# Residue replacements in an antibody Fv against an ESAT-6-like protein

The target is an ESAT-6-like protein from Mycobacteriales: MSDARTYDLPAMKQFVDDLDKQIRILTQMHENARGSAKTVRAGLTGKTGETFETKQSEWQQAGEERLEELRAMRDRVANAVKNYEGAERANGSMFQDL

The starting Fv, with heavy (HC) and light (LC) chains each numbered sequentially, is: VH: EVKLEESGGGLVQPGGSMKLSCAASGFTFGDYSMDWVRQSPEKGLEWVAEIWNKNNGNAIHYAESVKGRFTVSRDDSKSSVYLQMNSLRAEDTGIYYCSGLSFKYWGQGTLVTVSA VL: QVVLTQSPGIMSASPGEKVTITCSASSSVHTVYWFQQKPGTSPKLWIYSTNILISGVPARFRGSGSGTSYSLTISRMEAEDAATYYCQQREYLELTFGGGTKLEIK

Folding the sequences together gives this model.
Amino acid sequence: MSDARTYDLPAMKQFVDDLDKQIRILTQMHENARGSAKTVRAGLTGKTGETFETKQSEWQQAGEERLEELRAMRDRVANAVKNYEGAERANGSMFQDL
Amino acid sequence: EVKLEESGGGLVQPGGSMKLSCAASGFTFGDYSMDWVRQSPEKGLEWVAEIWNKNNGNAIHYAESVKGRFTVSRDDSKSSVYLQMNSLRAEDTGIYYCSGLSFKYWGQGTLVTVSA
Amino acid sequence: QVVLTQSPGIMSASPGEKVTITCSASSSVHTVYWFQQKPGTSPKLWIYSTNILISGVPARFRGSGSGTSYSLTISRMEAEDAATYYCQQREYLELTFGGGTKLEIK
């Protein structure tokens, strides 16, 4: 294995942890906003209600797409950590690493 | 070697209070979030509370079942996390674990028994 | 709160049998985590983010699923796999575990 780059495994694990926290916060805020929008919709009638519902649906989908992007990024880093640990374990069978 | 050790459990009457401690070693404690998880035969594993690391603002979150009764705190200079439990109920009975690094490391647990 | 319902609650398997444990969520989640616990010991993180085996976990274990339906599969049961398995979700600020599945060896 010729990897000239040095991976900082603890820093990568910390990045995954920090990103997970941000994703949980954003997911909760997204859910709270969906609940608030549902309450507002219930108080609207006619065309105003239909317009609100359409705009809320568009906003909801955009938020879900951004969350998906963040989760994909987190998954890529988490997989890199897993793969690096696997490769290091195979290469370092004679090392006292961990 | 990462090591987590809970203490402070014991027998307490309903309505009473108890403070649990978890001492950590083998890692840079201030860089990591800590969680409390309890276990009983009736409910299995139940997440109780978390306190995030300093870089994430030491944010605190609770399970709904303990909110308002339990307070989590940490002292990074002592590499310790604490759980203050007030207004204890029989259903709070269980083994309390502290856990770190996204649930990768766990202590051995400390038993809390809430019984009349 | 997201309720995770595991099935079955208790099961037995002979060596070499395929084992499947399920975790059903009351609302859709992006991923789940699996823990193994043997009597008298603390839980161990076993499968990270649905399908990523933790270092040291035997390759006979597999995680899969999405949305409200997740599973842990052991392709060939071994005696050391006898344990209780828990699923966990971390989708929201309140984290929850499943009720557990006790897996016994015949």

Every structure and binding outcome described here comes from computational prediction, not measurement.

## Variant 1: HC asparagine 55 to lysine, HC asparagine 56 to histidine

The starting design is the first reference. Its HC Asn55 has no stable target contact, while HC Asn56 hydrogen-bonds to target Asp18 and rests against Lys21. Incorporating both replacements is predicted to boost affinity, and this variant becomes the reference.

HC Lys55 forms a salt bridge with target Asp18. HC His56 keeps the old contacts and also packs against that aspartate. Better complementarity around it probably outweighs a lost hydrogen bond from HC Ser102 to target Asp17, though neither replacement can be credited alone.

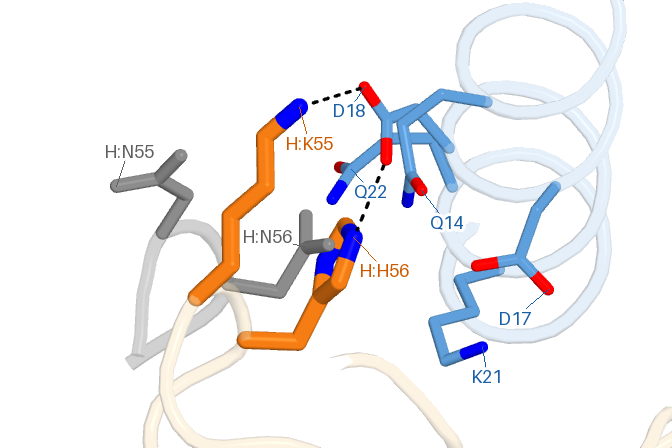
HC asparagine 55 to lysine and asparagine 56 to histidine near target Asp18 and Lys21, with old side chains gray, new ones orange and target residues blue. Dashes in these pictures mark polar contacts in a single prediction; the description keeps to bonds found in a majority of the models.

## Variant 2: LC arginine 90 to leucine, LC leucine 93 to phenylalanine

LC Arg90 only grazes target Arg24. LC Leu93 nestles against target Arg24, Ile25 and Gln28, making backbone hydrogen bonds to Arg24 and Gln28. Applied to this binder, the pair is predicted to be highly detrimental to binding and is discarded.

No reliable complex emerges. The phenyl ring may crowd its site, or the arginine may support the loop, but the two effects cannot be separated.

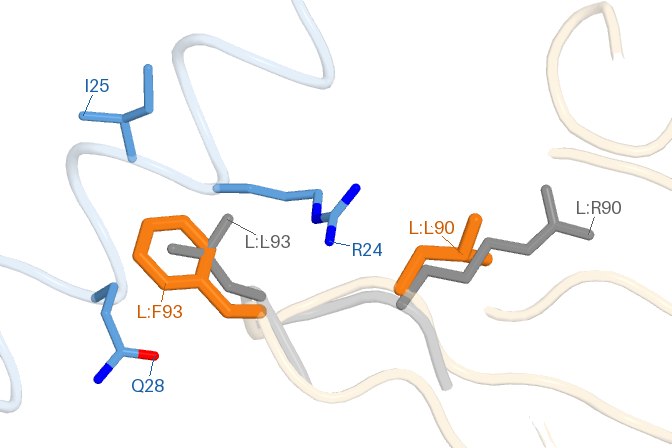
LC arginine 90 to leucine and leucine 93 to phenylalanine, with target Arg24, Ile25 and Gln28.

## Variant 3: LC glutamate 91 to lysine

LC Glu91 touches target Thr27 and forms a salt bridge with Arg71. In the lysine variant, the binder's modelled hold on the target is much weaker, so glutamate stays.

LC Lys91 puts a positive charge beside target Arg71, and LC Tyr92 loses its packing against target Gln28. Turning attraction into repulsion is the likely cause.

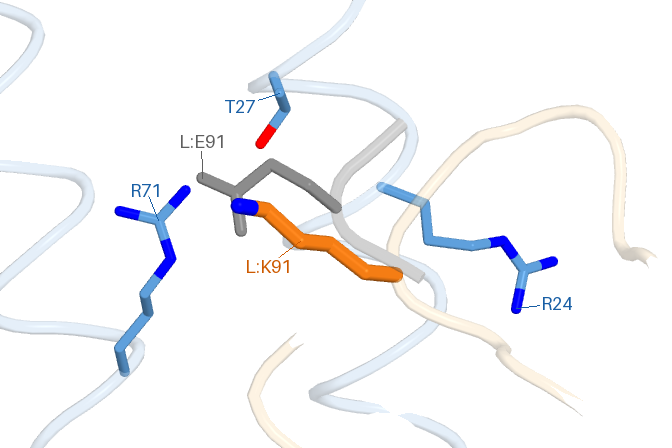
LC glutamate 91 to lysine, with target Thr27 and Arg71.

## Variant 4: HC serine 33 to aspartate, LC leucine 93 to tyrosine

HC Ser33 hydrogen-bonds to target Lys21, and LC Leu93 lies against target Arg24, Ile25 and Gln28. Computational scoring places this pair below the reference, which stands.

The binder shifts. HC Asp33 forms a salt bridge with target Lys21 but approaches the negative Asp18, which loses its bonds to HC Lys55 and His56. LC Tyr93 contacts target Arg24 and Ile25 but misses Gln28. Either replacement could be responsible, and new contacts elsewhere apparently fail to compensate.

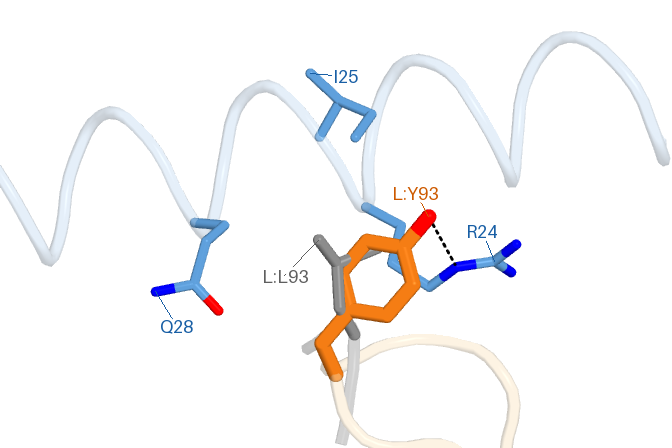
LC leucine 93 to tyrosine, with target Arg24, Ile25 and Gln28.

## Variant 5: HC serine 33 to aspartate

Here HC Ser33, the hydrogen-bond partner of target Lys21, is replaced alone. Incorporating aspartate is expected to reduce affinity, so serine is retained.

The salt bridge to target Lys21 forms again, and again the binder moves. Some hydrogen bonds appear, but those from LC His30 to target Arg71 and LC Tyr48 to target Arg74 vanish. A locally attractive charge pair seems to disturb the wider fit.

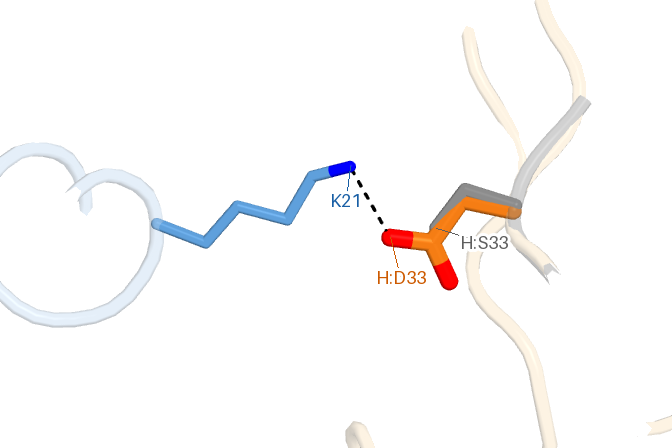
HC serine 33 to aspartate beside target Lys21, with the old binder superimposed on the new pose.

## Variant 6: LC tyrosine 92 to proline

LC Tyr92 lies across target Thr27, Gln28 and Glu31 and makes a backbone hydrogen bond to Arg24. Proline here is predicted to be severely detrimental to binding and is not kept.

The binder cannot be placed with confidence. Proline removes the aromatic surface and restricts the backbone, either of which could undermine this loop.

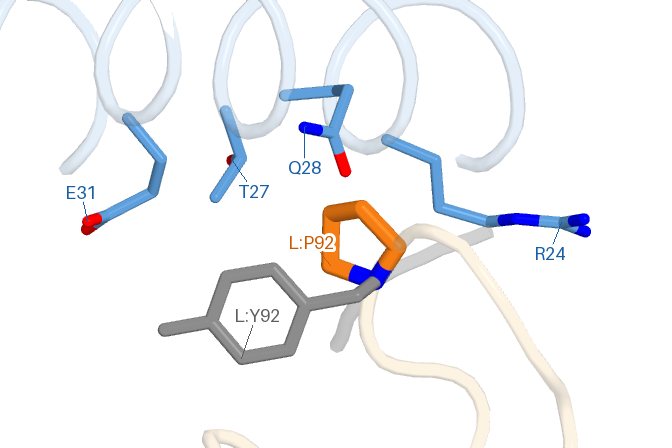
LC tyrosine 92 to proline, with target Arg24, Thr27, Gln28 and Glu31.

## Variant 7: HC leucine 101 to valine

HC Leu101 touches target Leu98. In the valine variant, the predicted hold on the target is essentially unchanged, and the reference stays.

The shorter side chain has no persistent target contact, and LC Glu91 stops packing against target Thr27. Both contacts appear to contribute little.

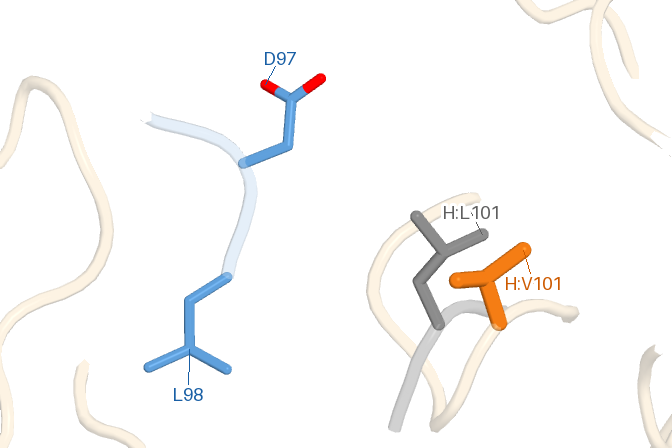
HC leucine 101 to valine, with target Asp97 and Leu98.

## Variant 8: HC histidine 56 to tyrosine

HC His56 hydrogen-bonds to target Asp18 and packs against both Asp18 and Lys21. The prediction puts tyrosine far below the reference, so histidine remains.

No dependable binding geometry is found. Since asparagine and histidine both fit here, tyrosine may be too long to make the same hydrogen bond.

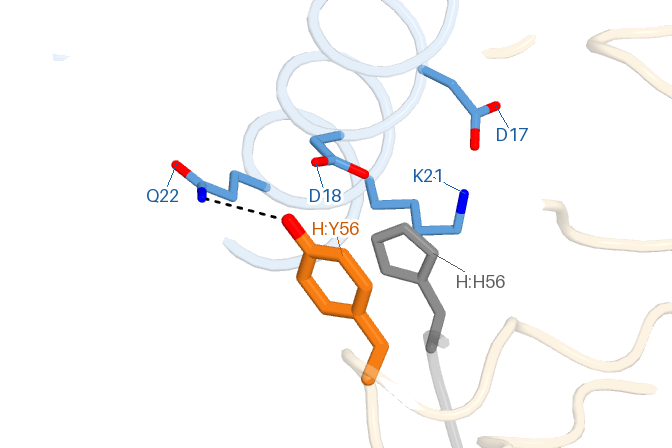
HC histidine 56 to tyrosine, with target Asp18 and Lys21.

## Variant 9: HC tyrosine 32 to phenylalanine, HC tyrosine 105 to phenylalanine

HC Tyr32 hydrogen-bonds to the backbone of target Leu98, whereas HC Tyr105 has no consistent target partner. Incorporating both phenylalanines is not expected to alter affinity appreciably, and neither is adopted.

Neither ring engages the target steadily. Elsewhere, LC Tyr48 loses its bond to target Arg74, while gains include a salt bridge from HC Lys104 to target Glu85. The hydroxyls may be dispensable, or these changes may cancel.

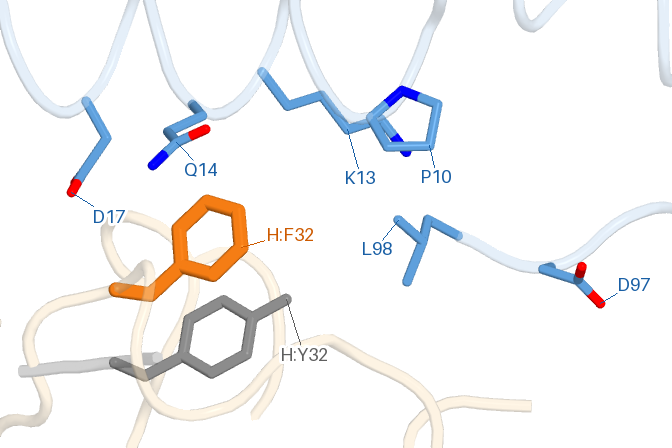
HC tyrosine 32 to phenylalanine, with target Lys13, Gln14, Asp17 and Leu98.

## Variant 10: HC asparagine 53 to phenylalanine, LC leucine 95 to phenylalanine

HC Asn53 brushes target Gln14 and Lys21, and LC Leu95 makes marginal contact with target Arg24. Applied together, the replacements are predicted to be very harmful to binding and are dropped.

The complex is too uncertain to interpret. One or both rings may lack room, since a light contact does not imply an empty pocket.

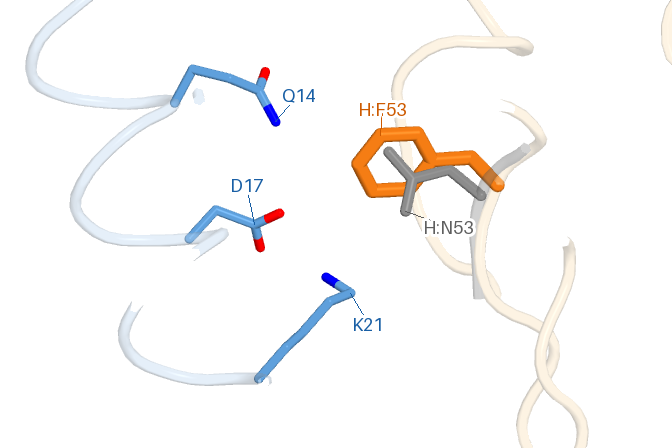
HC asparagine 53 to phenylalanine, overlaid on the earlier design's pose, with target Gln14, Asp17 and Lys21.

## Variant 11: HC tryptophan 52 to tyrosine, HC lysine 55 to glutamate

HC Trp52 rests on target Lys21 and Ile25, and HC Lys55 pairs with target Asp18. In this variant, the computed hold is far weaker, and the reference is kept.

No credible pose results. Glutamate would plausibly repel target Asp18, and tyrosine offers less packing surface than tryptophan, but their shares of the loss are unknown.

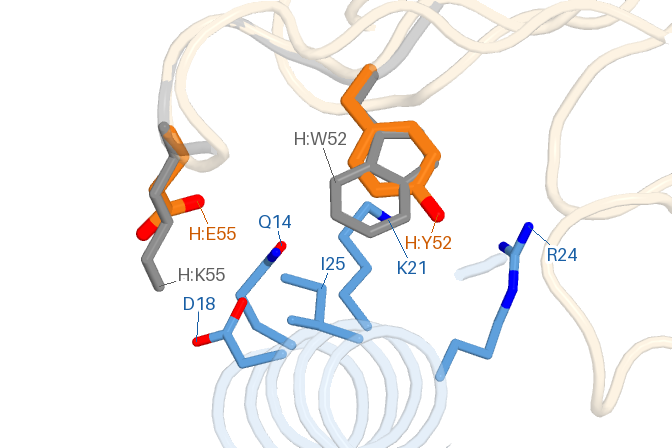
HC tryptophan 52 to tyrosine and lysine 55 to glutamate, overlaid on the earlier design's pose, with target Asp18, Lys21 and Ile25.

## Variant 12: LC histidine 30 to tyrosine, LC glutamate 91 to serine

Both original residues engage target Arg71, LC His30 by hydrogen bonding and packing, LC Glu91 by a salt bridge. Scoring of the modelled variant places it below the reference, so it is set aside.

LC Tyr30 lies against target Ile23 and Arg71, while LC Ser91 scarcely reaches target Arg24 and Thr27. Losing both polar links to target Arg71 probably explains the decline.

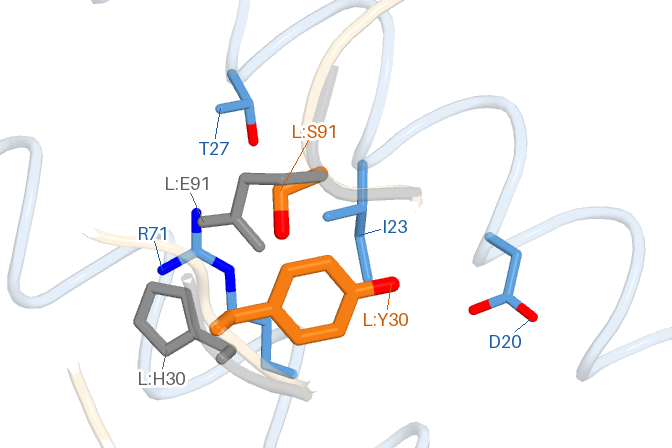
LC histidine 30 to tyrosine and glutamate 91 to serine, with target Ile23, Thr27 and Arg71.

## Variant 13: LC glutamate 94 to asparagine

LC Glu94 makes no lasting contact with the target. Incorporating asparagine is predicted to reduce affinity sharply, so glutamate is retained.

The binder's placement becomes uncertain, which direct contacts do not explain. An effect on loop shape or overall charge is possible.

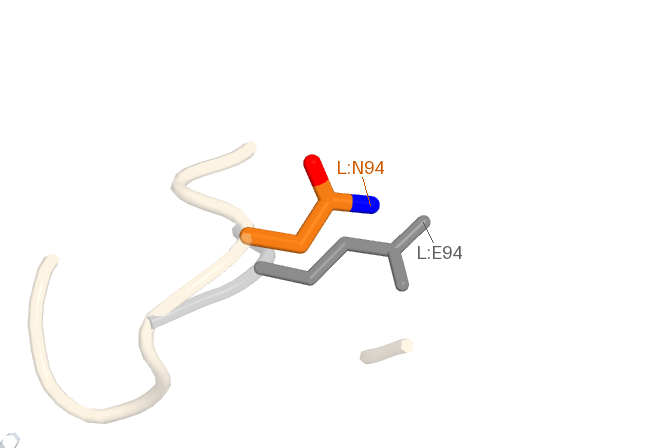
LC glutamate 94 to asparagine, with no target residue near enough to draw.

## Variant 14: LC threonine 31 to histidine

LC Thr31 likewise lacks a steady partner on the target. Applied to this binder, histidine is predicted to be beneficial for binding, and the variant becomes the reference.

LC His31 hydrogen-bonds to target Arg74 and Asp75, and HC Ser102 regains its bond to target Asp17. Histidine reaches farther than threonine and can both donate and accept hydrogen bonds, which likely suits this mixed-charge patch.

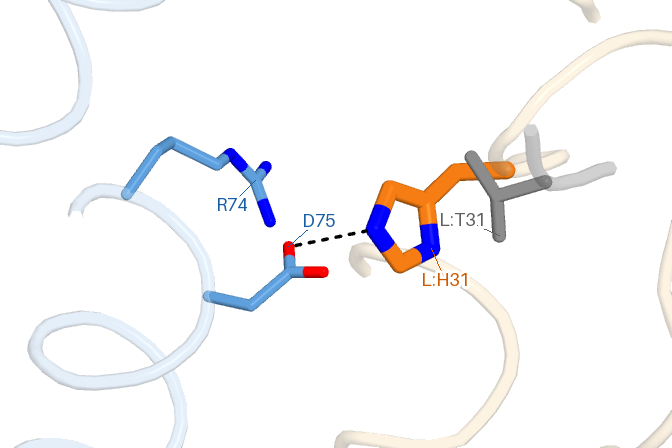
LC threonine 31 to histidine, with target Arg74 and Asp75.

## Variant 15: LC leucine 93 to arginine

LC Leu93, seated against target Arg24, Ile25 and Gln28, is now replaced alone. In the arginine variant, the expected hold on the target is much weaker, and leucine stays.

Modelling yields no trustworthy arrangement. A long, positive side chain is probably ill suited to a site bordered by target Arg24 and the nonpolar Ile25.

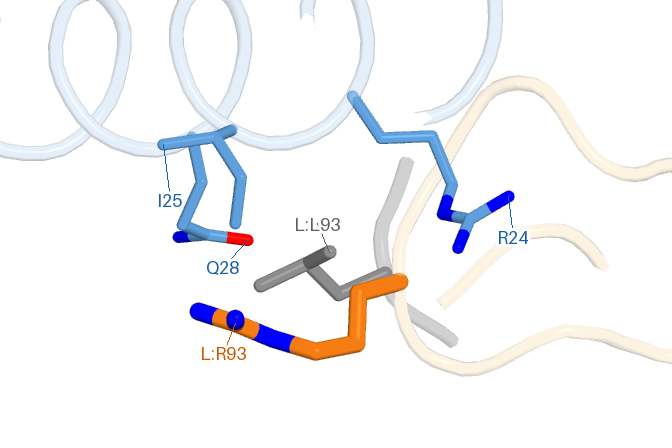
LC leucine 93 to arginine, with target Arg24, Ile25 and Gln28.

## Variant 16: LC serine 49 to aspartate

LC Ser49 hydrogen-bonds to target Arg74. Computational scoring places aspartate above the reference, and it is carried forward into a new reference.

LC Asp49 forms a salt bridge with target Arg74. This apparently outweighs the nearby negative charge of target Asp75 and some lost contacts, including the bond from LC Tyr33 to target Arg74.

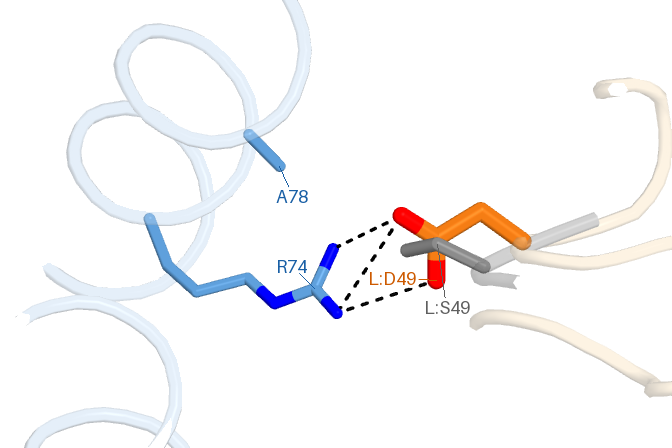
LC serine 49 to aspartate, with target Arg74 and Ala78.

## Variant 17: HC tryptophan 52 to aspartate

HC Trp52 spans target Lys21 and Ile25. Incorporating aspartate is predicted to lower affinity, so tryptophan remains.

HC Asp52 still touches target Lys21 but no longer reaches Ile25, and HC Lys55 and His56 also lose some packing. The broad indole ring probably supplies nonpolar surface that a small acid cannot.

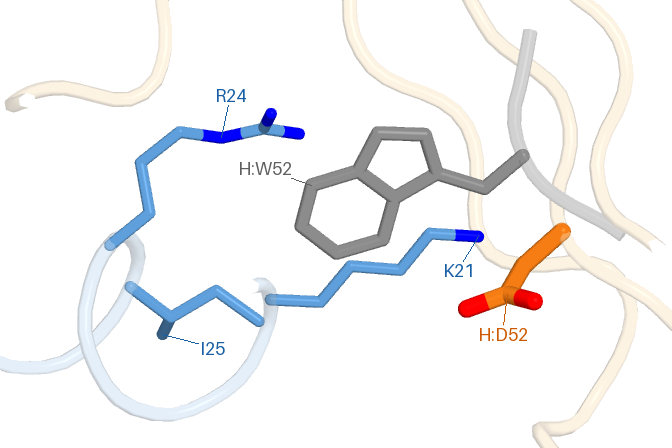
HC tryptophan 52 to aspartate, with target Lys21, Arg24 and Ile25.

## Variant 18: HC tryptophan 52 to aspartate, LC histidine 30 to tyrosine

In the reference, HC Trp52 covers target Lys21 and Ile25, and LC His30 bonds to and packs against target Arg71. Applied together, these replacements are predicted to be strongly detrimental to binding and are not adopted.

HC Asp52 now forms a salt bridge with target Lys21 but still misses Ile25. LC Tyr30 hydrogen-bonds to target Asp75 and the backbone of Arg71, while LC Leu93 loses packing against target Arg24. The drop exceeds that for aspartate alone, suggesting that tyrosine adds a cost here despite its new contacts.

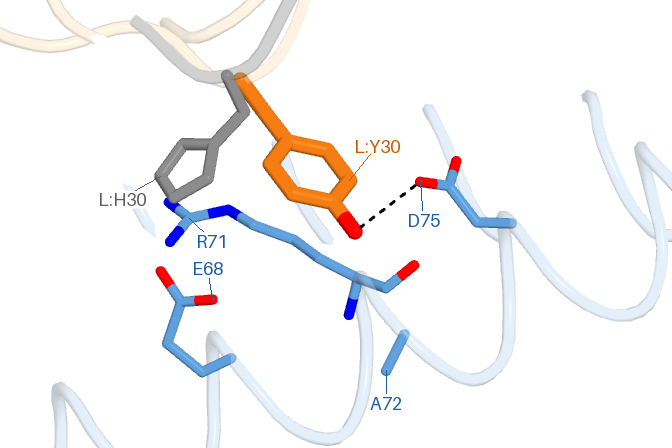
LC histidine 30 to tyrosine, with target Arg71 and Asp75.

## The resulting design and the target's preferences

The best design is variant 16, which combines HC asparagine 55 to lysine, HC asparagine 56 to histidine, LC threonine 31 to histidine and LC serine 49 to aspartate. It is predicted to bind far better than the starting Fv, with a confidently modelled interface.

Its sequence is: VH: EVKLEESGGGLVQPGGSMKLSCAASGFTFGDYSMDWVRQSPEKGLEWVAEIWNKKHGNAIHYAESVKGRFTVSRDDSKSSVYLQMNSLRAEDTGIYYCSGLSFKYWGQGTLVTVSA VL: QVVLTQSPGIMSASPGEKVTITCSASSSVHHVYWFQQKPGTSPKLWIYDTNILISGVPARFRGSGSGTSYSLTISRMEAEDAATYYCQQREYLELTFGGGTKLEIK

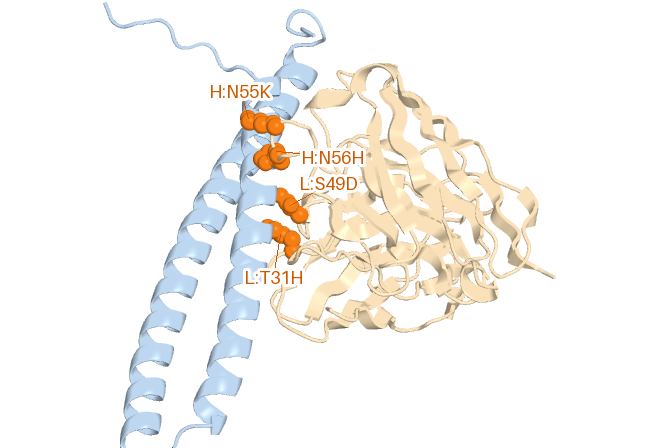
The whole final complex, with the target pale blue, the binder pale orange and side chains that differ from the start as orange spheres.

Around target Asp18 and Lys21, the predictions favor HC Lys55 together with HC His56, a positive charge beside a compact hydrogen-bonding ring, and a small neutral serine at HC 33. From target Lys21 to Glu31, they favor aromatic packing by HC Trp52 and LC Tyr92 and aliphatic packing by LC Leu93. HC Glu50 pairs with target Arg24, though its importance is untested.

Around target Arg71, Arg74 and Asp75, the predictions favor acids at LC 91 and LC 49 facing the arginines, with hydrogen-bonding histidines at LC 30 and LC 31. Contacts with target Leu98 appear to matter little.

The predictions disfavor positive charge at LC 91 or LC 93, proline at LC 92, aspartate at HC 33 or HC 52, and tyrosine at HC 56 and probably LC 30. They also favor keeping LC Glu94, although it has no steady contact with the target. A new salt bridge appears to help only when the surrounding fit largely survives.